Antibody mutations against ferrous iron uptake system protein A

The target is ferrous iron uptake system protein A from Flavobacteriales: MTLTVNKMKRGEKYLIKEVNTEMLPIKLLELGCLPGNEIKLVEIAPLGDPFYLIINDIHLAIRKEMGQYIEIEPCKSTTNE

The starting antibody Fv, with VH and VL each numbered sequentially: VH: QVQLQQSGAELVRPGTSVKISCKASGYTFTNHFMGWVKQRPGHGLEWIGDIYNLLGYTNYNEKFKGKATLTADTSSSTAYMQLSSLTSEDSAVYFCATSVDSDLYWGQGTTLTVSS VL: DIQMTQSSSSFSVSLGDRTTITCKASEDVDGDLAWFQQKPGNAPRLLISGASKLQTGVPSRFSGSGSGKDYTLSITSLQTEDVATYYCQQSKSTPTTFGGGTKLEIK

All structures and changes in binding described here are a computational model's predictions, and none has been observed in an experiment.

1. Q: What happens with VH F33->I / VL D32->A? A: The pair ranks worse than the starting design. VH F33, in CDR-H1, lies against target E43, I44, A45, P50 and Y52, while VL D32, in CDR-L1, forms a salt bridge with target K64. Isoleucine lacks the broad ring, and alanine has no charge. The model cannot place the variant reliably, so either loss could be responsible, and both mutations are dropped.

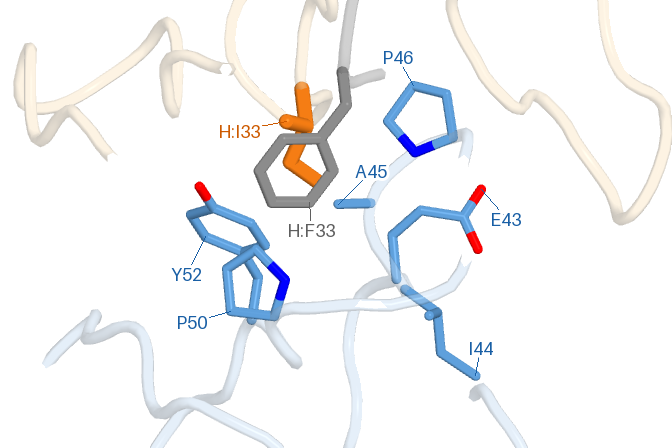
VH F33->I near target I44, P50 and Y52, with the old side chain in gray, the new one in orange and target residues in blue. Dashes in these pictures mark polar contacts in a single prediction; the discussion ignores those that don't recur across predictions.

2. Q: How does VH F33->L / VL T94->I fare? A: Predicted affinity falls. Leucine keeps VH position 33 hydrophobic but gives up the flat aromatic face. VL T94, in CDR-L3, hydrogen-bonds to target D49 and touches target R63, and isoleucine has no hydroxyl to offer these charged neighbors. With no dependable pose to inspect, the blame cannot be divided. The starting design stays.

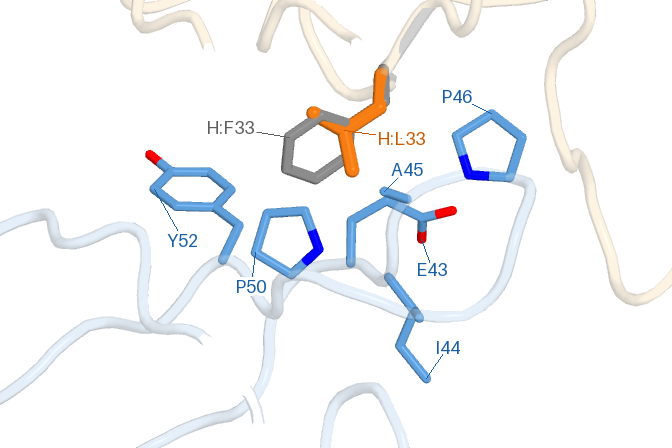
VH F33->L, with the variant laid onto the earlier design's pose, near target I44, P50 and Y52.

3. Q: What does VH S99->G do in CDR-H3? A: The ranking is essentially unchanged. The serine only grazes target E43, I44 and P46, and glycine still brushes E43 and P46. This small side chain apparently contributes little here, so removing it costs little. The mutation is not kept.

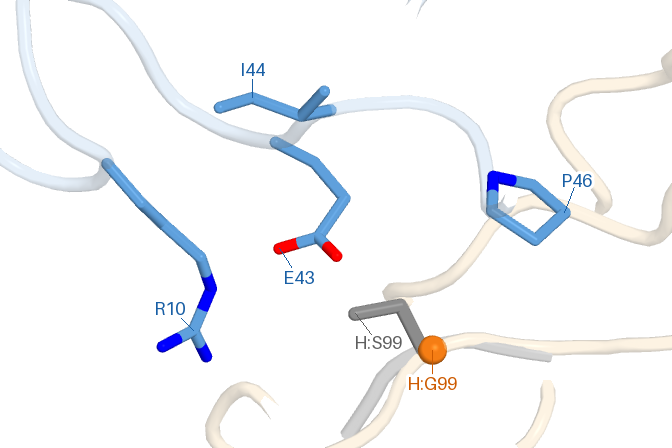
VH S99->G beside target E43, I44 and P46.

4. Q: What comes of VH D50->Y / VH S102->R? A: The calculation strongly disfavors it. VH D50, in CDR-H2, sits against target A45, and VH S102, in CDR-H3, hydrogen-bonds to target R10. Tyrosine may be too bulky for the first site, and arginine would bring a positive charge close to another at the second. Both ideas are conjecture, since the variant has no trustworthy pose, and neither mutation goes forward.

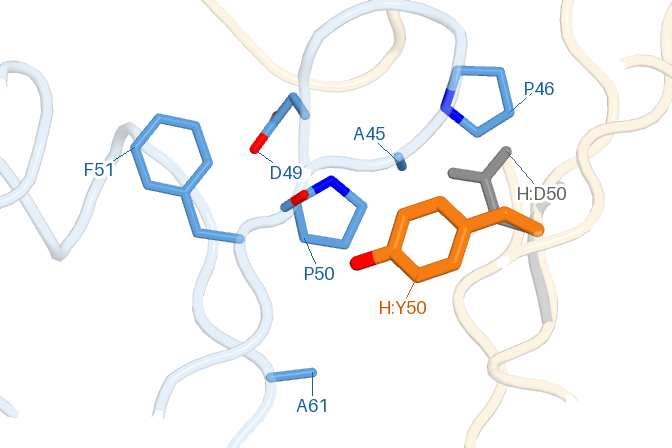
VH D50->Y, with the variant laid onto the earlier design's pose, near target A45, P46 and P50.

5. Q: And VL S91->F, in CDR-L3? A: It ranks about level with the starting design. The serine touches target G48 and hydrogen-bonds to target K64 through both its side chain and its backbone. Phenylalanine keeps the G48 contact and the backbone bond but loses the side-chain bond, and VH S102 also lets go of target R10. Those lost bonds seem either minor or offset by the ring. Serine is retained.

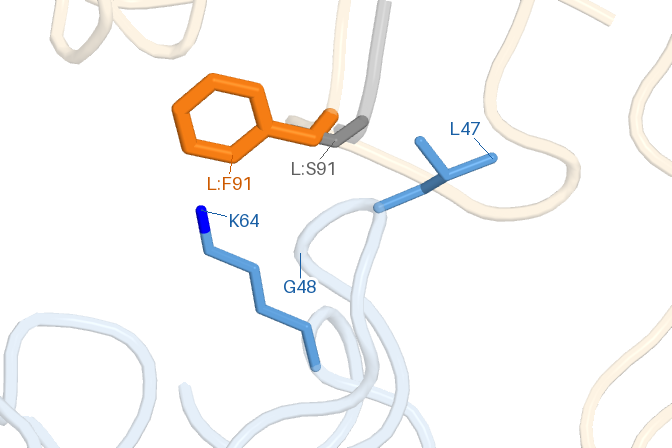
VL S91->F beside target L47, G48 and K64.

6. Q: What is the effect of VH L55->D in CDR-H2? A: Predicted affinity rises sharply. Leucine simply rests against target Y52, whereas aspartate keeps that contact and adds a hydrogen bond to it. Nearby, VH Y57 comes to lie against target A61. A tyrosine offers a hydroxyl as well as a ring, and the likely lesson is that a short hydrogen-bond acceptor can make use of both. This variant becomes the best design so far.

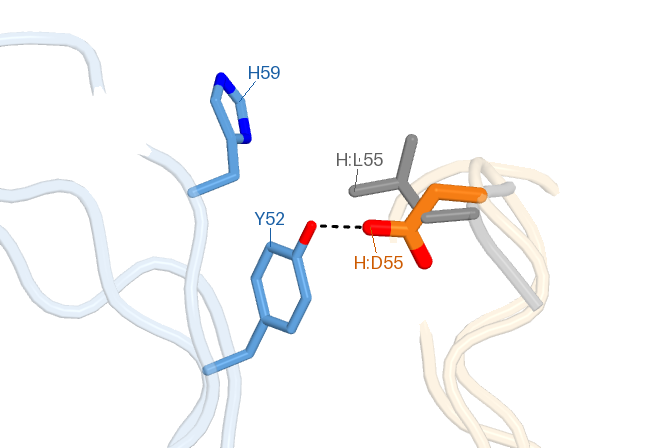
VH L55->D near target Y52 and H59.

7. Q: Where does VH S99->R / VH L104->I, both in CDR-H3, lead? A: The calculation favors it. In the best design so far, VH S99 hydrogen-bonds to target R10. Arginine instead stretches along target I44 and P46 and hydrogen-bonds to the backbone of A45 and P46, while VH I104 touches target P46 as the leucine did. VH D101 gains a salt bridge with target R10, although VH S102 loses its bond to that residue and VH F33 loses contact with target E43 and P46. Arginine suits exposed backbone carbonyls and is the more plausible source of the gain, but it is not tested alone. Both mutations are carried forward.

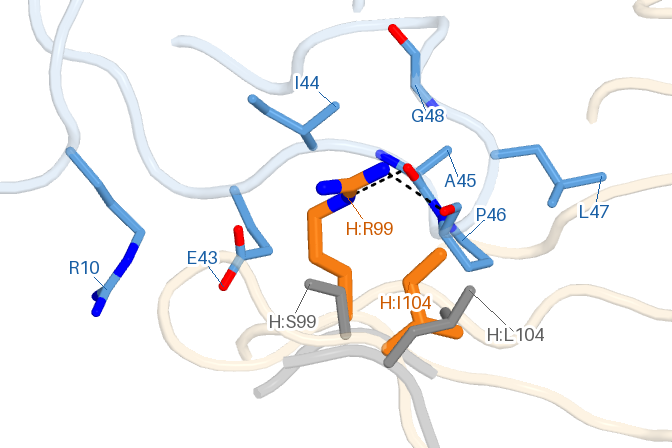
VH S99->R / VH L104->I with target R10, I44, A45 and P46.

8. Q: How does VH D55->T / VH N59->Y, both in CDR-H2, compare? A: It is expected to be a weaker binder. Threonine still hydrogen-bonds to target Y52 but no longer nestles against it, and it carries no charge. VH Y59 leans on target P50 and lacks the asparagine's hydrogen bond to target R63. Renewed contacts of VH F33 with target E43 and VL T94 with target D49 apparently do not compensate. Either mutation may be costly, and both are set aside.

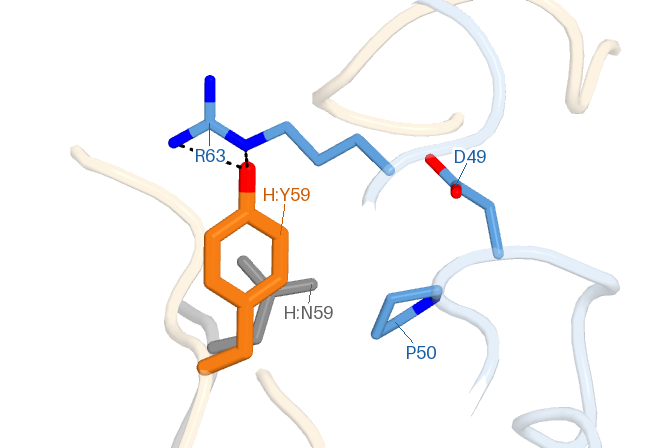
VH N59->Y beside target D49, P50 and R63.

9. Q: What about VH G35->K / VH R99->P? A: This ranks far worse than the best design so far, and the antibody adopts a different pose. VH G35, in CDR-H1, only skims target P46, and the lysine only skims target D49. Proline touches target A45 and forms a backbone hydrogen bond with target Y52, but it cannot donate the arginine's bonds to the backbone of target A45 and P46. That loss, or crowding by a long side chain where there was none, could explain the rearrangement. Neither mutation is kept.

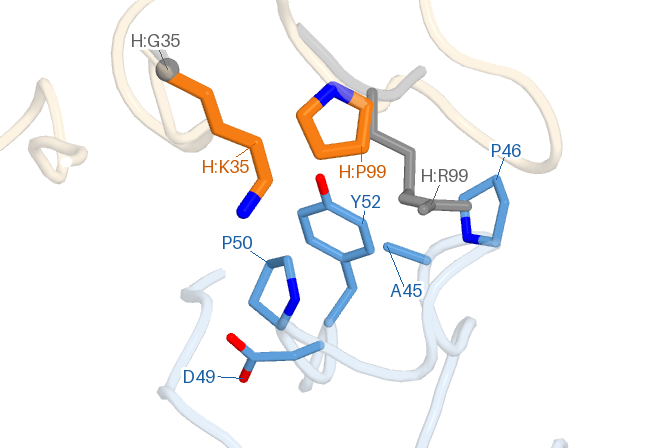
VH R99->P / VH G35->K, with the old binder laid onto the new pose, near target A45, P46, D49 and Y52.

10. Q: What follows from VL Q89->V / VL S91->Q in CDR-L3? A: The pair is expected to hurt. VL Q89 touches target L47 and hydrogen-bonds to its backbone, while the shorter, nonpolar valine makes no lasting contact with the target. The new VL Q91 takes over both interactions with L47 and bonds to target K64 through its backbone, but the serine's contact with target G48 and side-chain bond to K64 are gone. VL T94 regains its bond to target D49. Since VL position 91 tolerates phenylalanine, the loss of Q89 is a reasonable but unproven suspect. The best design so far stands.

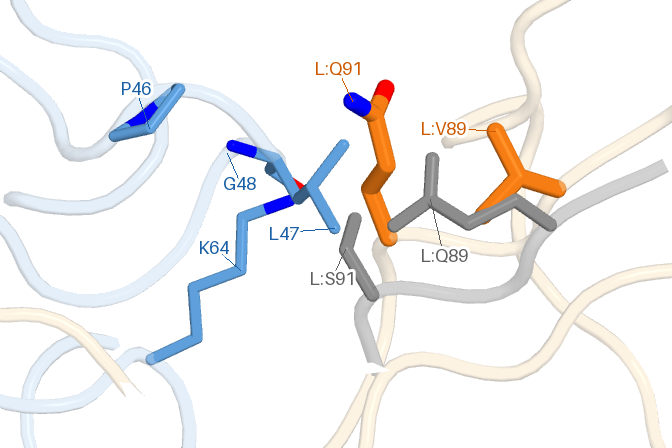
VL S91->Q / VL Q89->V around target L47, G48 and K64.

11. Q: What does VH Y52->W / VL T96->Q bring? A: It is expected to be a stronger binder. VH Y52, in CDR-H2, touches only the target's own Y52, whereas the larger tryptophan also covers target V42 and E43 on a neighboring strand. In CDR-L3, VL Q96 keeps the threonine's contact with target L47 and reaches far enough to hydrogen-bond to the backbone of target D49. VL T94 gains a bond to D49 and loses contact with target R63. Each mutation extends an existing contact, so both may contribute, and both join the best design so far.

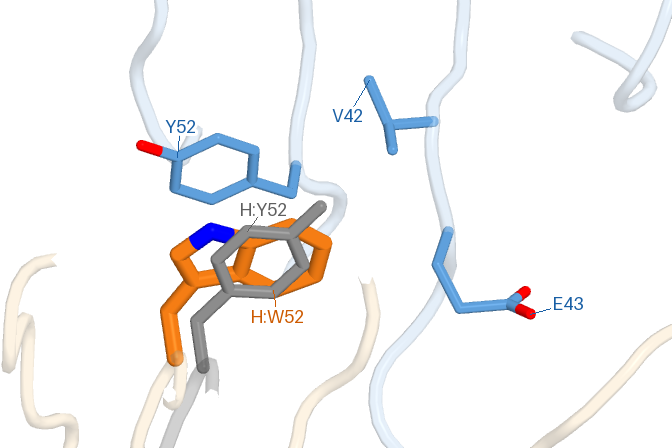
VH Y52->W beside target V42, E43 and Y52.

12. Q: How is VH G35->P / VH W52->V judged? A: Predicted affinity falls steeply, and the pose shifts. Valine gives up the tryptophan's coverage of target V42, E43 and Y52 and merely brushes target R63. Proline meets target L47, where glycine had just grazed P46. VH H32 loses its hold on target E43, and VH F33 leaves target I44. New contacts, including a salt bridge from VH D50 to target R63, do not make up the difference. The missing ring and the constrained backbone are both plausible causes, and the pair is discarded.

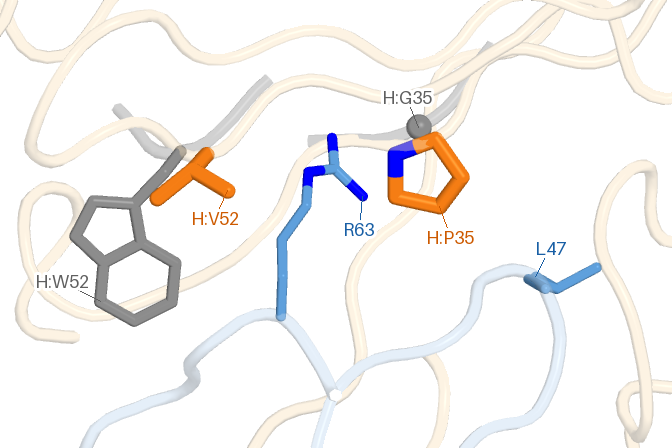
VH W52->V / VH G35->P, with the old binder laid onto the new pose, near target L47 and R63.

13. Q: What is the result of VH D50->E / VH I104->P? A: The calculation disfavors it. Glutamate touches target A45 just as aspartate does, but proline loses the isoleucine's contact with target P46 and may also reshape CDR-H3. Other contacts are reshuffled: VH W106 reaches target L47, for example, while VH H32 loses its hydrogen bond to target E43 and VH D55 no longer lies against target Y52. The proline looks the likelier cause, though it is not isolated. Neither mutation is retained.

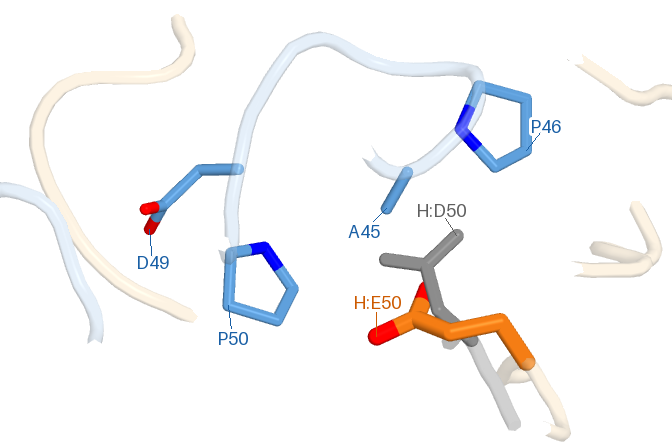
VH D50->E near target A45, P46 and P50.

14. Q: What happens with VH D55->M alone? A: It ranks much worse. Methionine loses both the hydrogen bond and the close contact with target Y52, and in a shifted pose it touches target P25 instead. VH W52 comes away from target V42 and E43, and VH H32 loses its bond to E43. Leucine and methionine both trail aspartate by a wide margin, which suggests that a short, polar group helps hold CDR-H2 in place on target Y52. Aspartate stays.

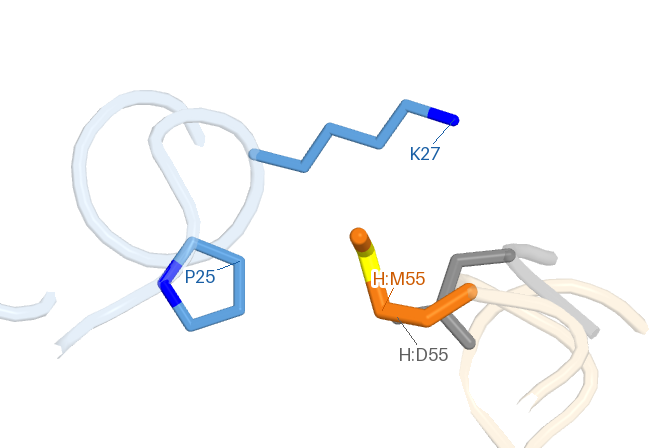
VH D55->M, with the old binder laid onto the new pose, near target P25 and K27.

15. Q: How does VH F33->L / VH Y57->L turn out? A: It is expected to be a far weaker binder. VH L33 touches target E43 and Y52 but misses I44, A45 and P50, which the phenylalanine covers. In CDR-H2, VH L57 trades the tyrosine's contact with target A61 for Y52 and L60, and VH D55 loses its hydrogen bond to target Y52. The leucines seem unable to fill the space of the rings they replace, although their separate effects are unknown. Both are dropped.

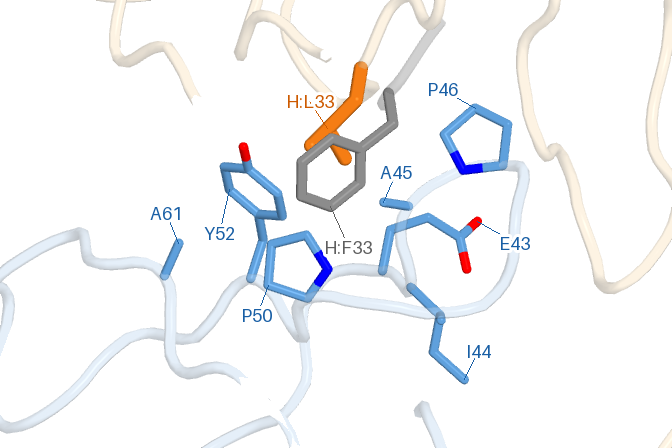
VH F33->L among target E43, I44, A45, P50 and Y52.

16. Q: What does VH N59->S change? A: Predicted affinity hardly moves. Like asparagine, serine touches target P50 and hydrogen-bonds to target R63. Either small polar residue appears adequate here, in keeping with the idea that tyrosine forfeits a useful bond in trial 8. Asparagine remains.

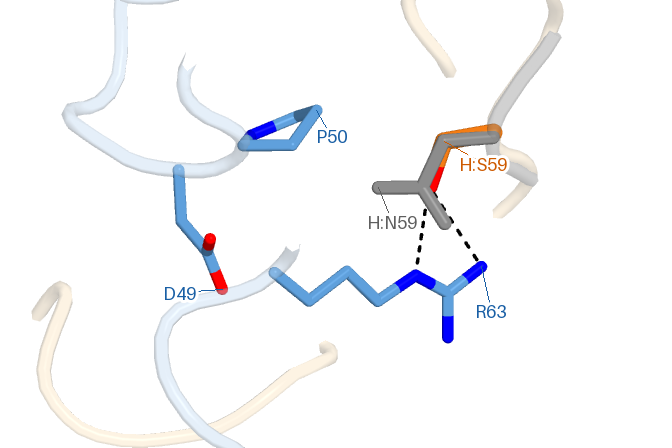
VH N59->S beside target D49, P50 and R63.

17. Q: What comes of VH F33->R / VL Q96->K? A: The pair is expected to hurt badly. Arginine puts a charge where the ring meets the largely nonpolar patch of target I44, A45, P50 and Y52. Lysine adds another where glutamine lies against target L47 and bonds to the backbone of D49. Burying these charges is probably costly, but the model finds no convincing pose in which to check. Neither mutation is kept.

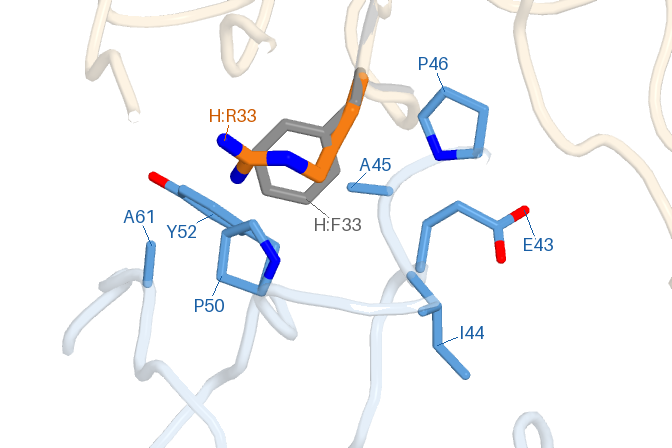
VH F33->R, with the variant laid onto the earlier design's pose, near target I44, A45, P50 and Y52.

The best design overall comes from trial 11 and carries VH Y52->W / VH L55->D / VH S99->R / VH L104->I / VL T96->Q. It ranks far better than the start, and its interface is modelled with confidence.

Its sequences are: VH: QVQLQQSGAELVRPGTSVKISCKASGYTFTNHFMGWVKQRPGHGLEWIGDIWNLDGYTNYNEKFKGKATLTADTSSSTAYMQLSSLTSEDSAVYFCATRVDSDIYWGQGTTLTVSS VL: DIQMTQSSSSFSVSLGDRTTITCKASEDVDGDLAWFQQKPGNAPRLLISGASKLQTGVPSRFSGSGSGKDYTLSITSLQTEDVATYYCQQSKSTPQTFGGGTKLEIK

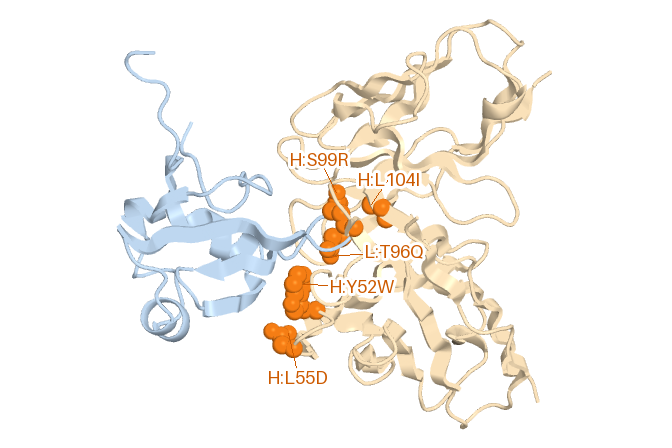
The whole final complex, with the target in pale blue, the binder in pale orange and the side chains that differ from the start as orange spheres.

What, then, does this target want from a binder? The predictions favor a close fit around its loop from A45 to P50, combining nonpolar contact with hydrogen bonds to the backbone. VH R99 bonds to target A45 and P46, while VH I104 supplies an aliphatic side chain against P46. VL Q89 and Q96 bond to target L47 and D49, and the framework aromatics VH W47 and VL F98 lie against L47.

On the adjoining strands, the predictions favor broad rings at VH F33, W52 and Y57, covering target V42 to I44, Y52 and A61. The clearest single preference is for aspartate at VH position 55, hydrogen-bonded to target Y52. Charged target residues have polar partners: VH D101 for R10, VL D32 for K64, VH H32 for E43, and asparagine or serine at VH position 59 for R63.

The calculation argues against leucine or methionine at VH position 55. More tentatively, since these mutations come only in pairs, it argues against replacing the rings, enlarging VH G35 or D50, shortening VL Q89, putting proline at VH position 99 or 104, and placing positive charge at VH position 33 or VL position 96.